Q: The target is a bacterial response regulator: MSSNKGVVFVVDDDPGMLRSIGRILRQFGYGSLLFPTASAFENHADFDDVICVLLDINLGDGSGIEVRRRLKLAGNNVPVIYMTGNDSPLIRETALQSGCLAYLVKPFSAKLLIEPIERRSSTQTGYPP

The starting minibinder is: EPEYRTDASDLTPAEREEFLDALFERAAERDLPLTFMAAVQARFEGRPPPAAPDARNLSVEFEFRGQPYRIPGREVPQ

The two are predicted to dock like this:
Amino acid sequence: MSSNKGVVFVVDDDPGMLRSIGRILRQFGYGSLLFPTASAFENHADFDDVICVLLDINLGDGSGIEVRRRLKLAGNNVPVIYMTGNDSPLIRETALQSGCLAYLVKPFSAKLLIEPIERRSSTQTGYPP
Amino acid sequence: EPEYRTDASDLTPAEREEFLDALFERAAERDLPLTFMAAVQARFEGRPPPAAPDARNLSVEFEFRGQPYRIPGREVPQ
């Protein structure tokens, strides 16, 4: 079957986005776990072999920025790529200051999604400190 | 002008997965937005389309099992 280049976690409350991102990731050789809510993602304990988390800022049950902050407070420094359909200067500044691999404004292409993931995968096998 | 199909409802579920894989591969080659791809997948799965403002005038053309298809991001009125 396809080679496994590592796993990408995807958090988005749009089921169509989850399914489509999962399909694109598979076509590029990545595994994925798909989380439709912030709570489902935050209850997940195993981050072994996770390249990064693709994290929607506007989730039905919370903010992706706040989810990331809680992860960092718990000692989890998994790299994050943010997605948003509602870009604003304040939200963009807050997201970038928290440190992320990319900040993607919908609509974006598969290439824009895959490029930061590929860059991280080819140069890193674990979380940066 | 070739006669393009825009409907693949006659495919089995397994064939539909292959069709979507081929469509996604072609759309990615053409650097089409992921929201276009999500809208097409939702339509073929019988789900409501996501909000996809850039999908309305986009389409992807490809062959599947010898048939030419042109799949728009949104259904186009006749």

A: All structures and outcomes here are computed predictions, and none has been confirmed by experiment.

Q: The binder's Q41, in helix 2, hydrogen-bonds to the target's R23. Tell me whether Q41W affects binding.

A: It seems to: predicted binding weakens greatly. W41 lies against the target's R19, S20 and R23, but the hydrogen bond is gone, and the binder's F24 loses touch with target I24. A bulky ring probably suits this polar spot poorly. The starting design remains the parent sequence, which changes only when a variant improves on it.

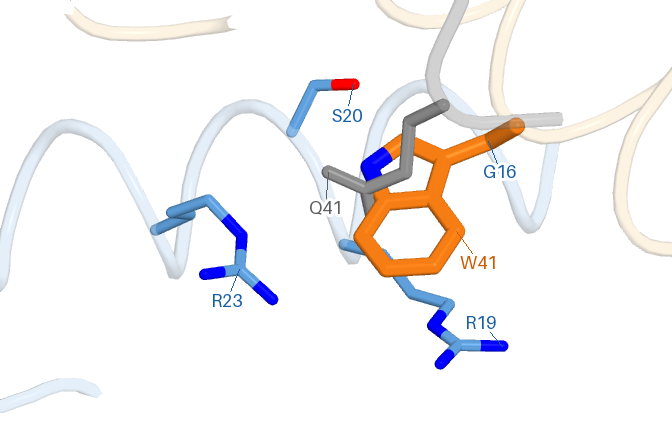
Q41W near target G16, R19, S20 and R23, with the old side chain gray, the new one orange and target residues blue. Throughout, dashed lines are the polar contacts of just the one model drawn; a bond that most other predictions lack is treated as absent in the text.

Q: F24, in the binder's helix 1, rests against the target's S20, R23 and I24. Does F24Q make this a better binder?

A: No, it is predicted to be a worse one. Q24 touches target R23, I24 and Q27 but not S20, and the binder's M37 loses target I24. A polar amide likely covers this partly nonpolar surface less well than a ring.

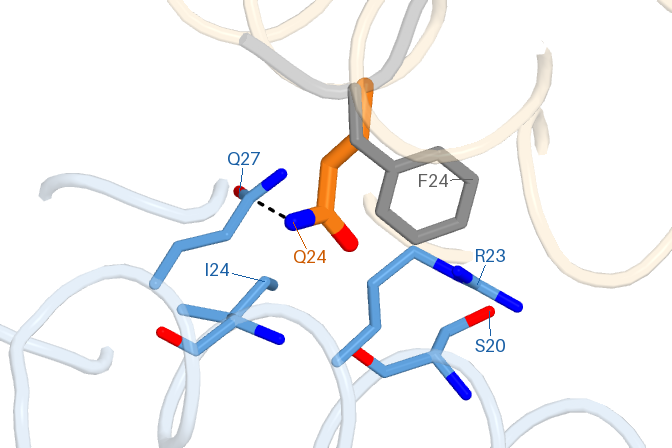
F24Q beside the target's S20, R23, I24 and Q27.

Q: The binder's L34, in helix 2, nestles against target I21 and F108, and its backbone hydrogen-bonds to that of F108. Does L34A reduce the hold on the target?

A: Yes, the modelled hold is sharply reduced. A34 keeps the backbone bond and the contact with F108 but no longer reaches I21. Its methyl group probably leaves a hydrophobic pocket underfilled.

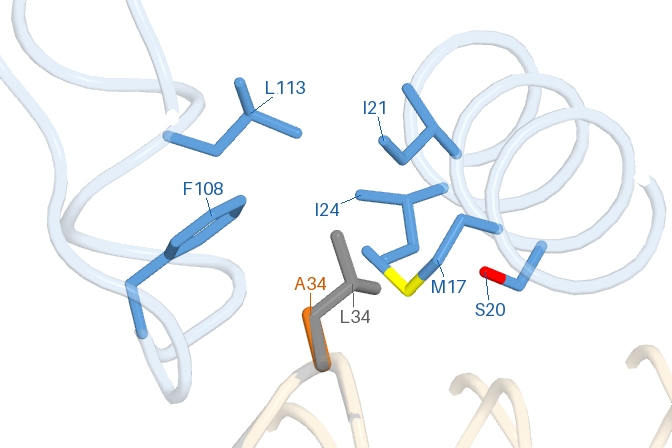
L34A among the target's M17, S20, I21, I24, F108 and L113.

Q: T35, in the binder's helix 2, only grazes target M17 and P107. Is the T35W variant worth pursuing for binding?

A: No, it is expected to bind worse. W35 makes fuller contact with P107, so the contacts alone don't explain the decline.

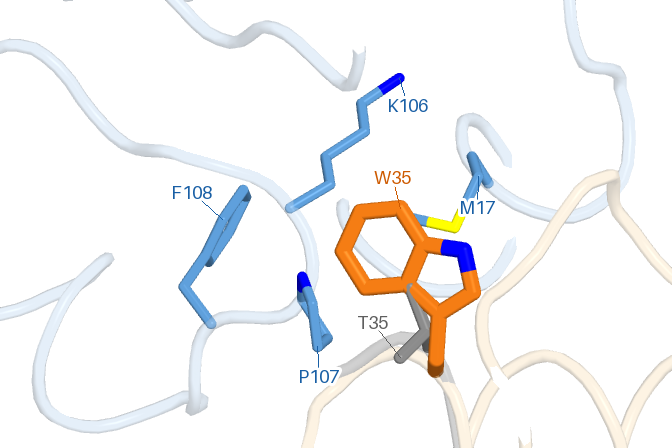
T35W with the target's M17, K106, P107 and F108.

Q: I'm thinking about D54I, at a binder loop residue that leans on the target's P107. Worth it?

A: Not for binding; little change is expected, so the parent sequence keeps D54. I54 has no consistent contact with the target, which suggests that this loop's touch on P107 contributes little.

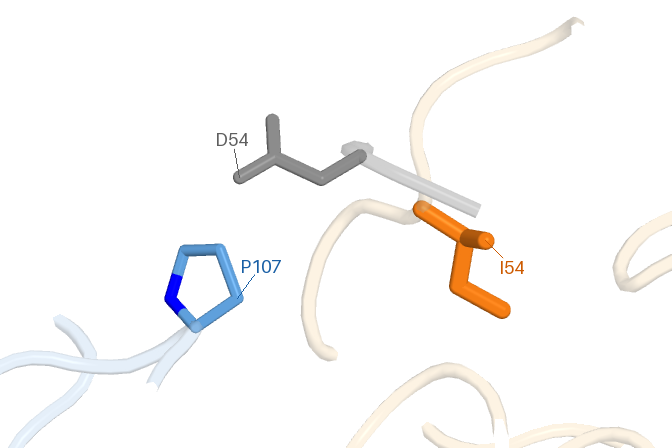
D54I and the target's P107.

Q: Back to the binder's F24 and its contacts with target S20, R23 and I24: is the F24M version a better binder than the parent sequence?

A: No, it is predicted to be a much poorer one. M24 retains only R23, though the binder's A38 now meets target G16. Since glutamine also falls short, the broad, flat shape of phenylalanine seems to matter beyond hydrophobicity alone.

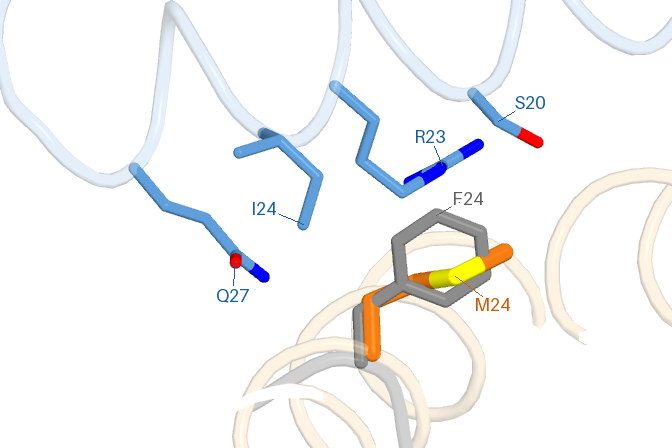
F24M beside the target's S20, R23, I24 and Q27.

Q: E17, in the binder's helix 1, forms a salt bridge and a backbone hydrogen bond with target R23. Tell me whether E17I affects binding.

A: It seems to: computed binding weakens substantially. I17 only brushes R23, while the binder's Q41 gains a hydrogen bond to target S20. The likely cost is the loss of a negative charge paired with the arginine.

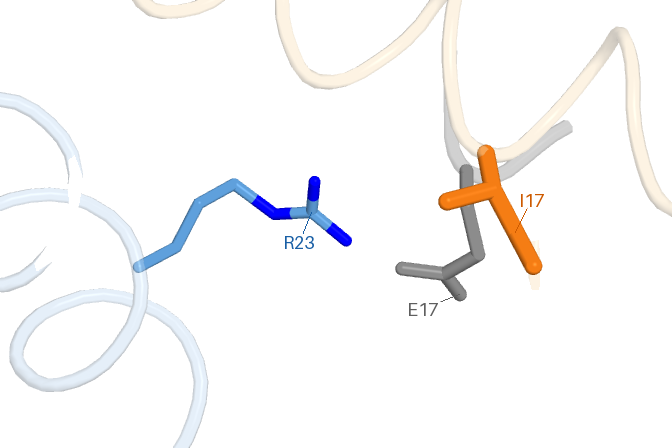
E17I and the target's R23.

Q: The binder's D21, also in helix 1, makes salt bridges to target R23 and R26 and a backbone hydrogen bond with Q27. Does D21Q make a better binder?

A: No, a far worse one, by prediction. Q21 simply rests against Q27, and the binder's E17 and Q41 lose their hydrogen bonds to R23. New bonds from binder A38 and Q41 to target S20 apparently don't compensate. The aspartate may both balance the arginines' charge and position R23 for its other partners.

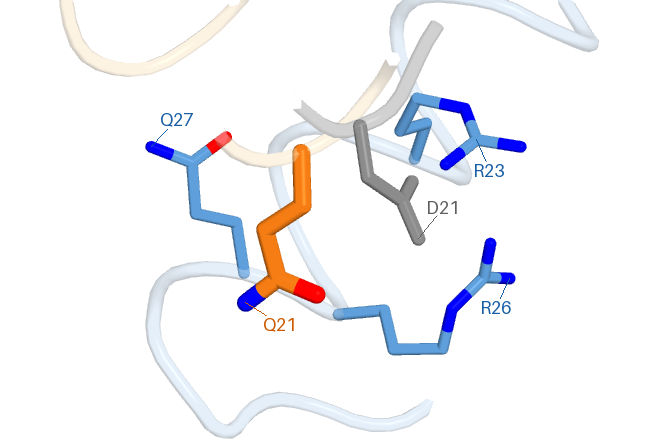
D21Q with the target's R23, R26 and Q27.

Q: D31, in a binder loop, hydrogen-bonds to the target's S109. Does D31E loosen the binder's hold?

A: No, the predicted hold is essentially unaffected, and D31 stays. The longer E31 trades the S109 bond for a salt bridge with target K111, plausibly an even exchange.

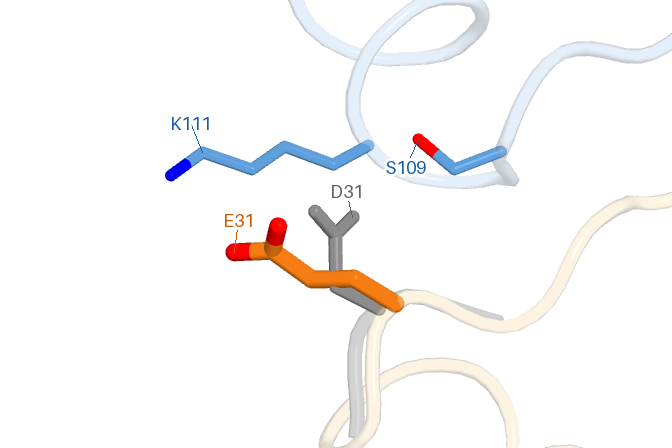
D31E near the target's S109 and K111.

Q: The binder's L34 sits against target I21 and F108, with a backbone bond to the latter. Is the L34W variant worth pursuing?

A: No, it is predicted to bind far worse. The modelled placement is too uncertain for its contacts to be described. Tryptophan may simply be too large for the pocket.

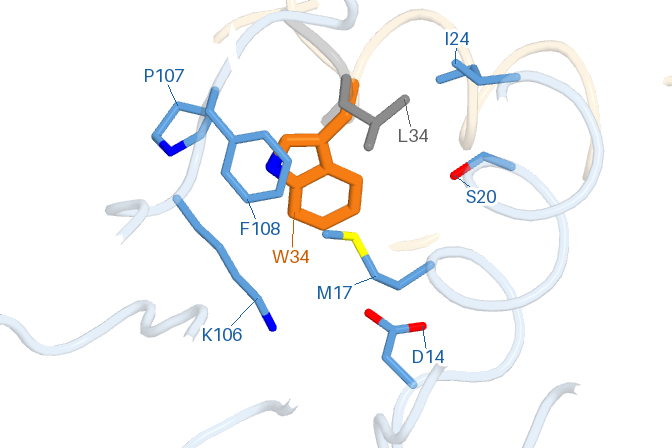
L34W with the target's D14, M17, S20, I24, K106, P107 and F108.

Q: How about L34Y, replacing that same leucine next to target I21 and F108? Worth it?

A: Probably not; binding is predicted to fall steeply. Y34 keeps the backbone bond and touches target M17, K106, P107 and F108, but loses I21. The larger, hydroxyl-tipped ring seems to settle away from the spot that leucine fills.

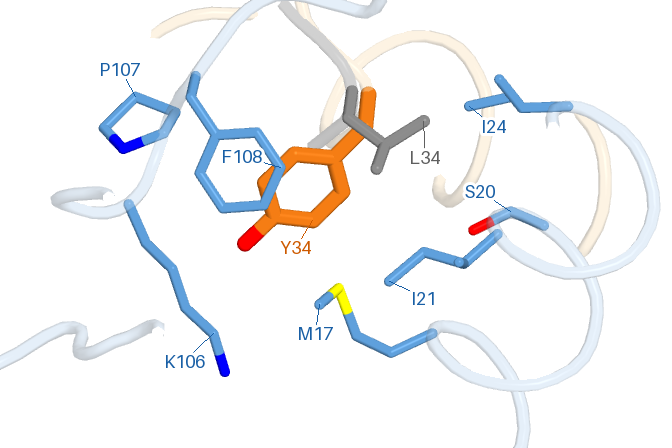
L34Y among the target's M17, S20, I21, I24, K106, P107 and F108.

Q: L20, in the binder's helix 1, lies along target R23. Is the L20W version a better binder than the parent sequence?

A: No, it is modelled as a poorer one. W20 still contacts R23, and the binder's P33 and A38 pick up target P107 and G16, respectively. However, the binder's Q41 loses its hydrogen bond to R23, so the added bulk may disturb the polar contacts around that arginine.

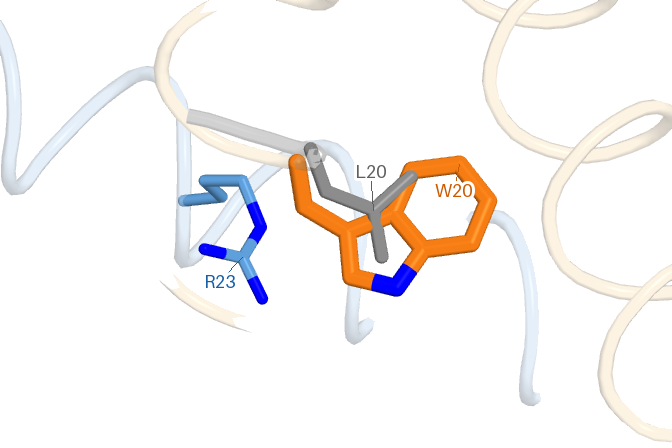
L20W and the target's R23.

Q: A28, in the binder's helix 1, hardly reaches target A110 and K111. Tell me whether A28I affects binding.

A: It seems to: predicted binding improves. I28 fits against the target's I24, F28 and A110, and the binder's L34 gains contact with target I24 too. The branched side chain probably fills nonpolar space that alanine leaves open. A28I is carried forward into the parent sequence.

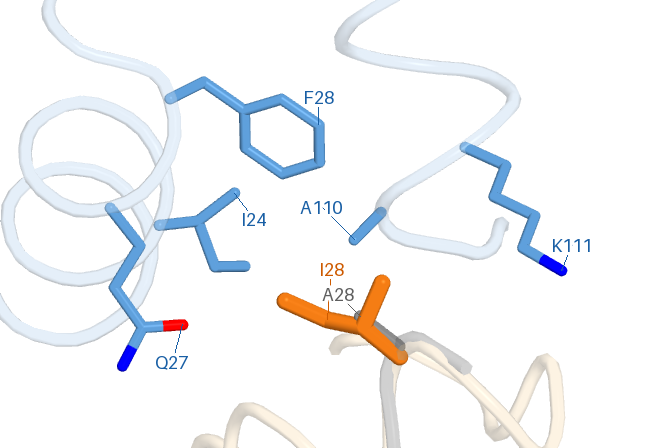
A28I among the target's I24, Q27, F28, A110 and K111.

Q: Its helix 1 neighbour E29 makes only glancing contact with target K111. Does E29D make this a better binder?

A: No, it is predicted to be about the same, so E29 stays. D29 also just skims K111, and a contact this marginal likely cares little about the acid's length.

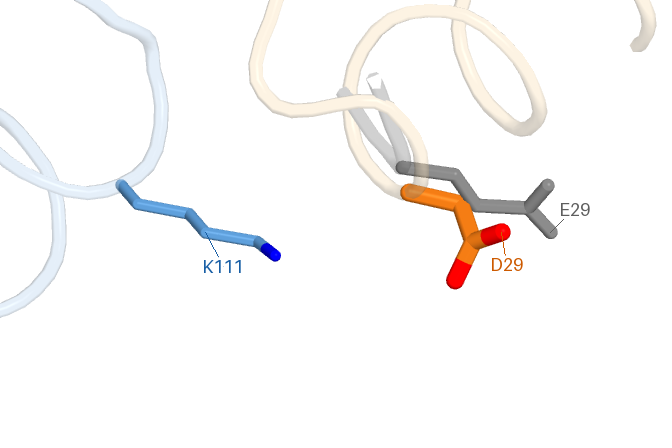
E29D and the target's K111.

Q: In the current parent sequence, the binder's Q41 touches target R19 and hydrogen-bonds to R23. Does Q41F reduce the hold?

A: Yes, the computed hold is reduced. F41 lies against target R19, S20 and R23 without the hydrogen bond. The binder's L34 adds target S109 and A110, and its A38 adds G16, but as with tryptophan, extra contact seems a poor substitute for glutamine's polar bond.

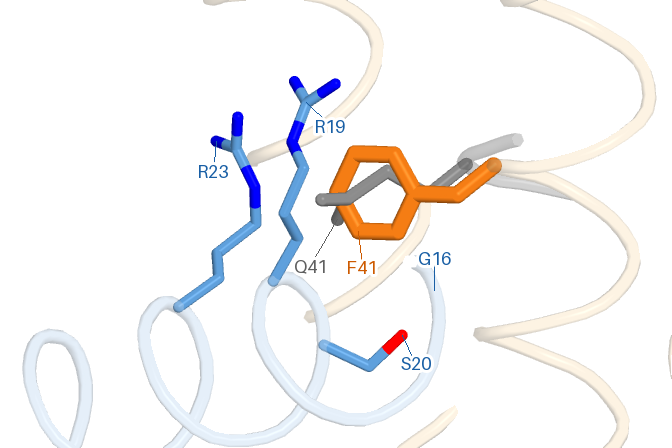
Q41F near the target's G16, R19, S20 and R23.

Q: The binder's loop residue R47 touches target R19, putting two positive charges close together. Is the R47E variant worth pursuing?

A: Not for binding; the prediction is about unchanged, and R47 stays. E47 finds no lasting partner on the target. Any relief from repulsion may be offset by the lost contact, or the position may matter little.

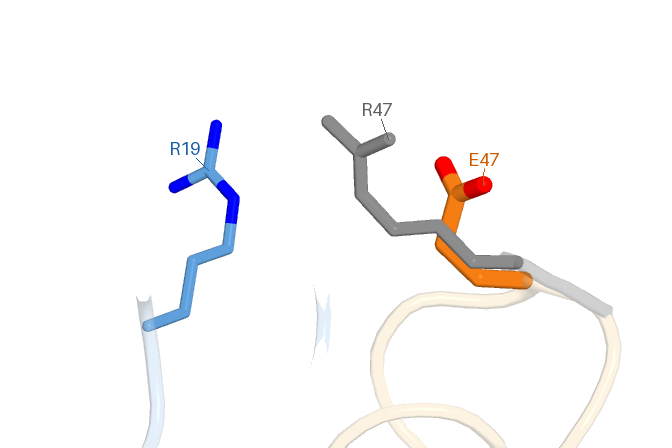
R47E and the target's R19.

Q: The binder's L34 now contacts target M17, I21, I24 and F108, keeping its backbone bond to F108. I'm thinking about L34F. Worth it?

A: Probably not; binding is predicted to fall. F34 keeps those contacts and adds target S20 and S109, and the binder gains others with target R19, S20 and Q27. But binder I28 loses target A110, D31 loses its bond to target S109, and M37 loses target I24. The ring seems to fit only by unsettling its neighbours.

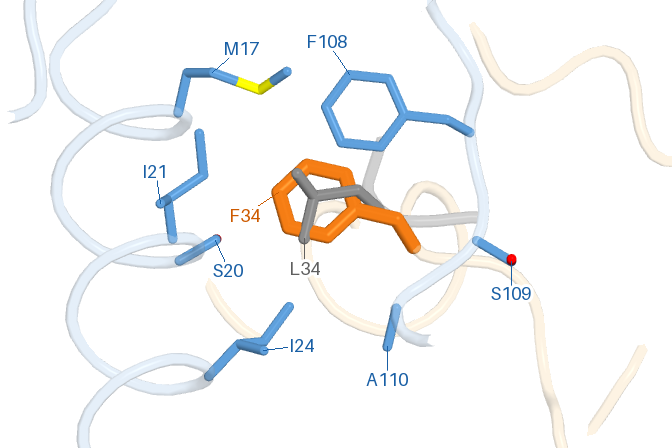
L34F among the target's M17, S20, I21, I24, F108, S109 and A110.

Q: E45, in the binder's helix 2, rests against target R19 and forms a salt bridge with it. Is the E45D version a better binder than the parent sequence?

A: Yes, it is predicted to be the better binder, and E45D is carried forward. D45 keeps both interactions. The binder's E17 gains a salt bridge to R19 as well, and its M37 and A38 gain backbone hydrogen bonds with target S20. The shorter acid may let helix 2 sit closer to the target.

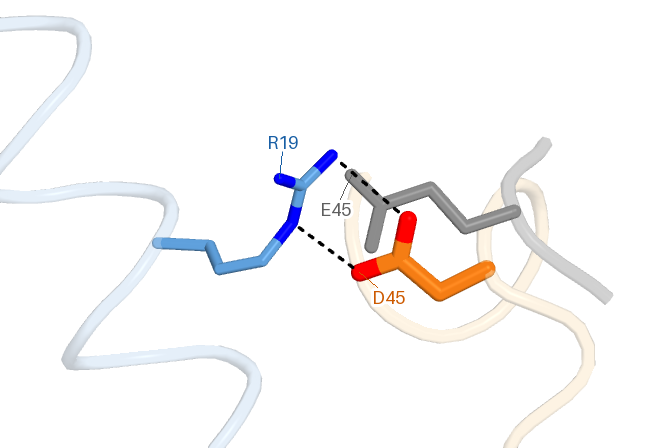
E45D and the target's R19.

Q: Which design comes out best overall?

A: The one carrying A28I+E45D, which has a confidently modelled interface and is predicted to bind better than the start. Its sequence is: EPEYRTDASDLTPAEREEFLDALFERAIERDLPLTFMAAVQARFDGRPPPAAPDARNLSVEFEFRGQPYRIPGREVPQ

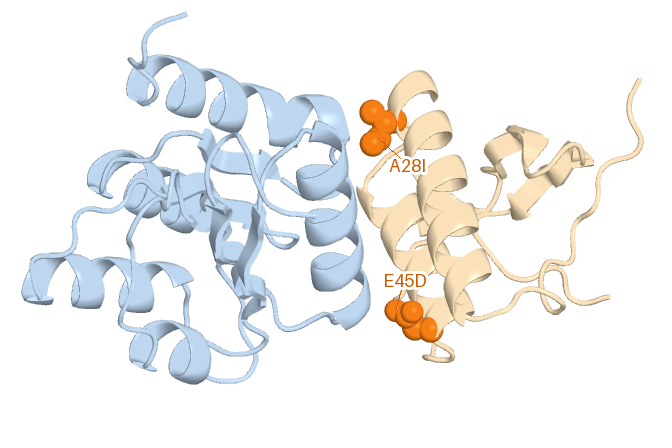
The final complex, with the target pale blue, the binder pale orange and the side chains changed by A28I+E45D as orange spheres.

Q: What does this target want from a binder?

A: The predictions favor closely fitted nonpolar side chains over the patch formed by the target's M17, I21, I24, F28, F108 and A110. On the binder, that means phenylalanine at 24, isoleucine at 28 and leucine at 34, whose backbone also bonds to target F108. Position 34 looks particularly demanding, since alanine and all the aromatic replacements lower predicted binding.

They also favor acidic and polar partners for the target's R19, R23 and R26: glutamate at binder position 17, aspartate at 21 and 45, and a hydrogen-bonding glutamine at 41. The edits at binder positions 29, 31, 47 and 54 make little predicted difference.

The predictions argue against removing the charge at binder position 17 or 21, giving up the ring at 24, placing aromatics at 34 or 41, or adding tryptophan at 20 or 35. Extra bulk appears to help where it fills open nonpolar space and leaves the surrounding salt bridges and hydrogen bonds intact.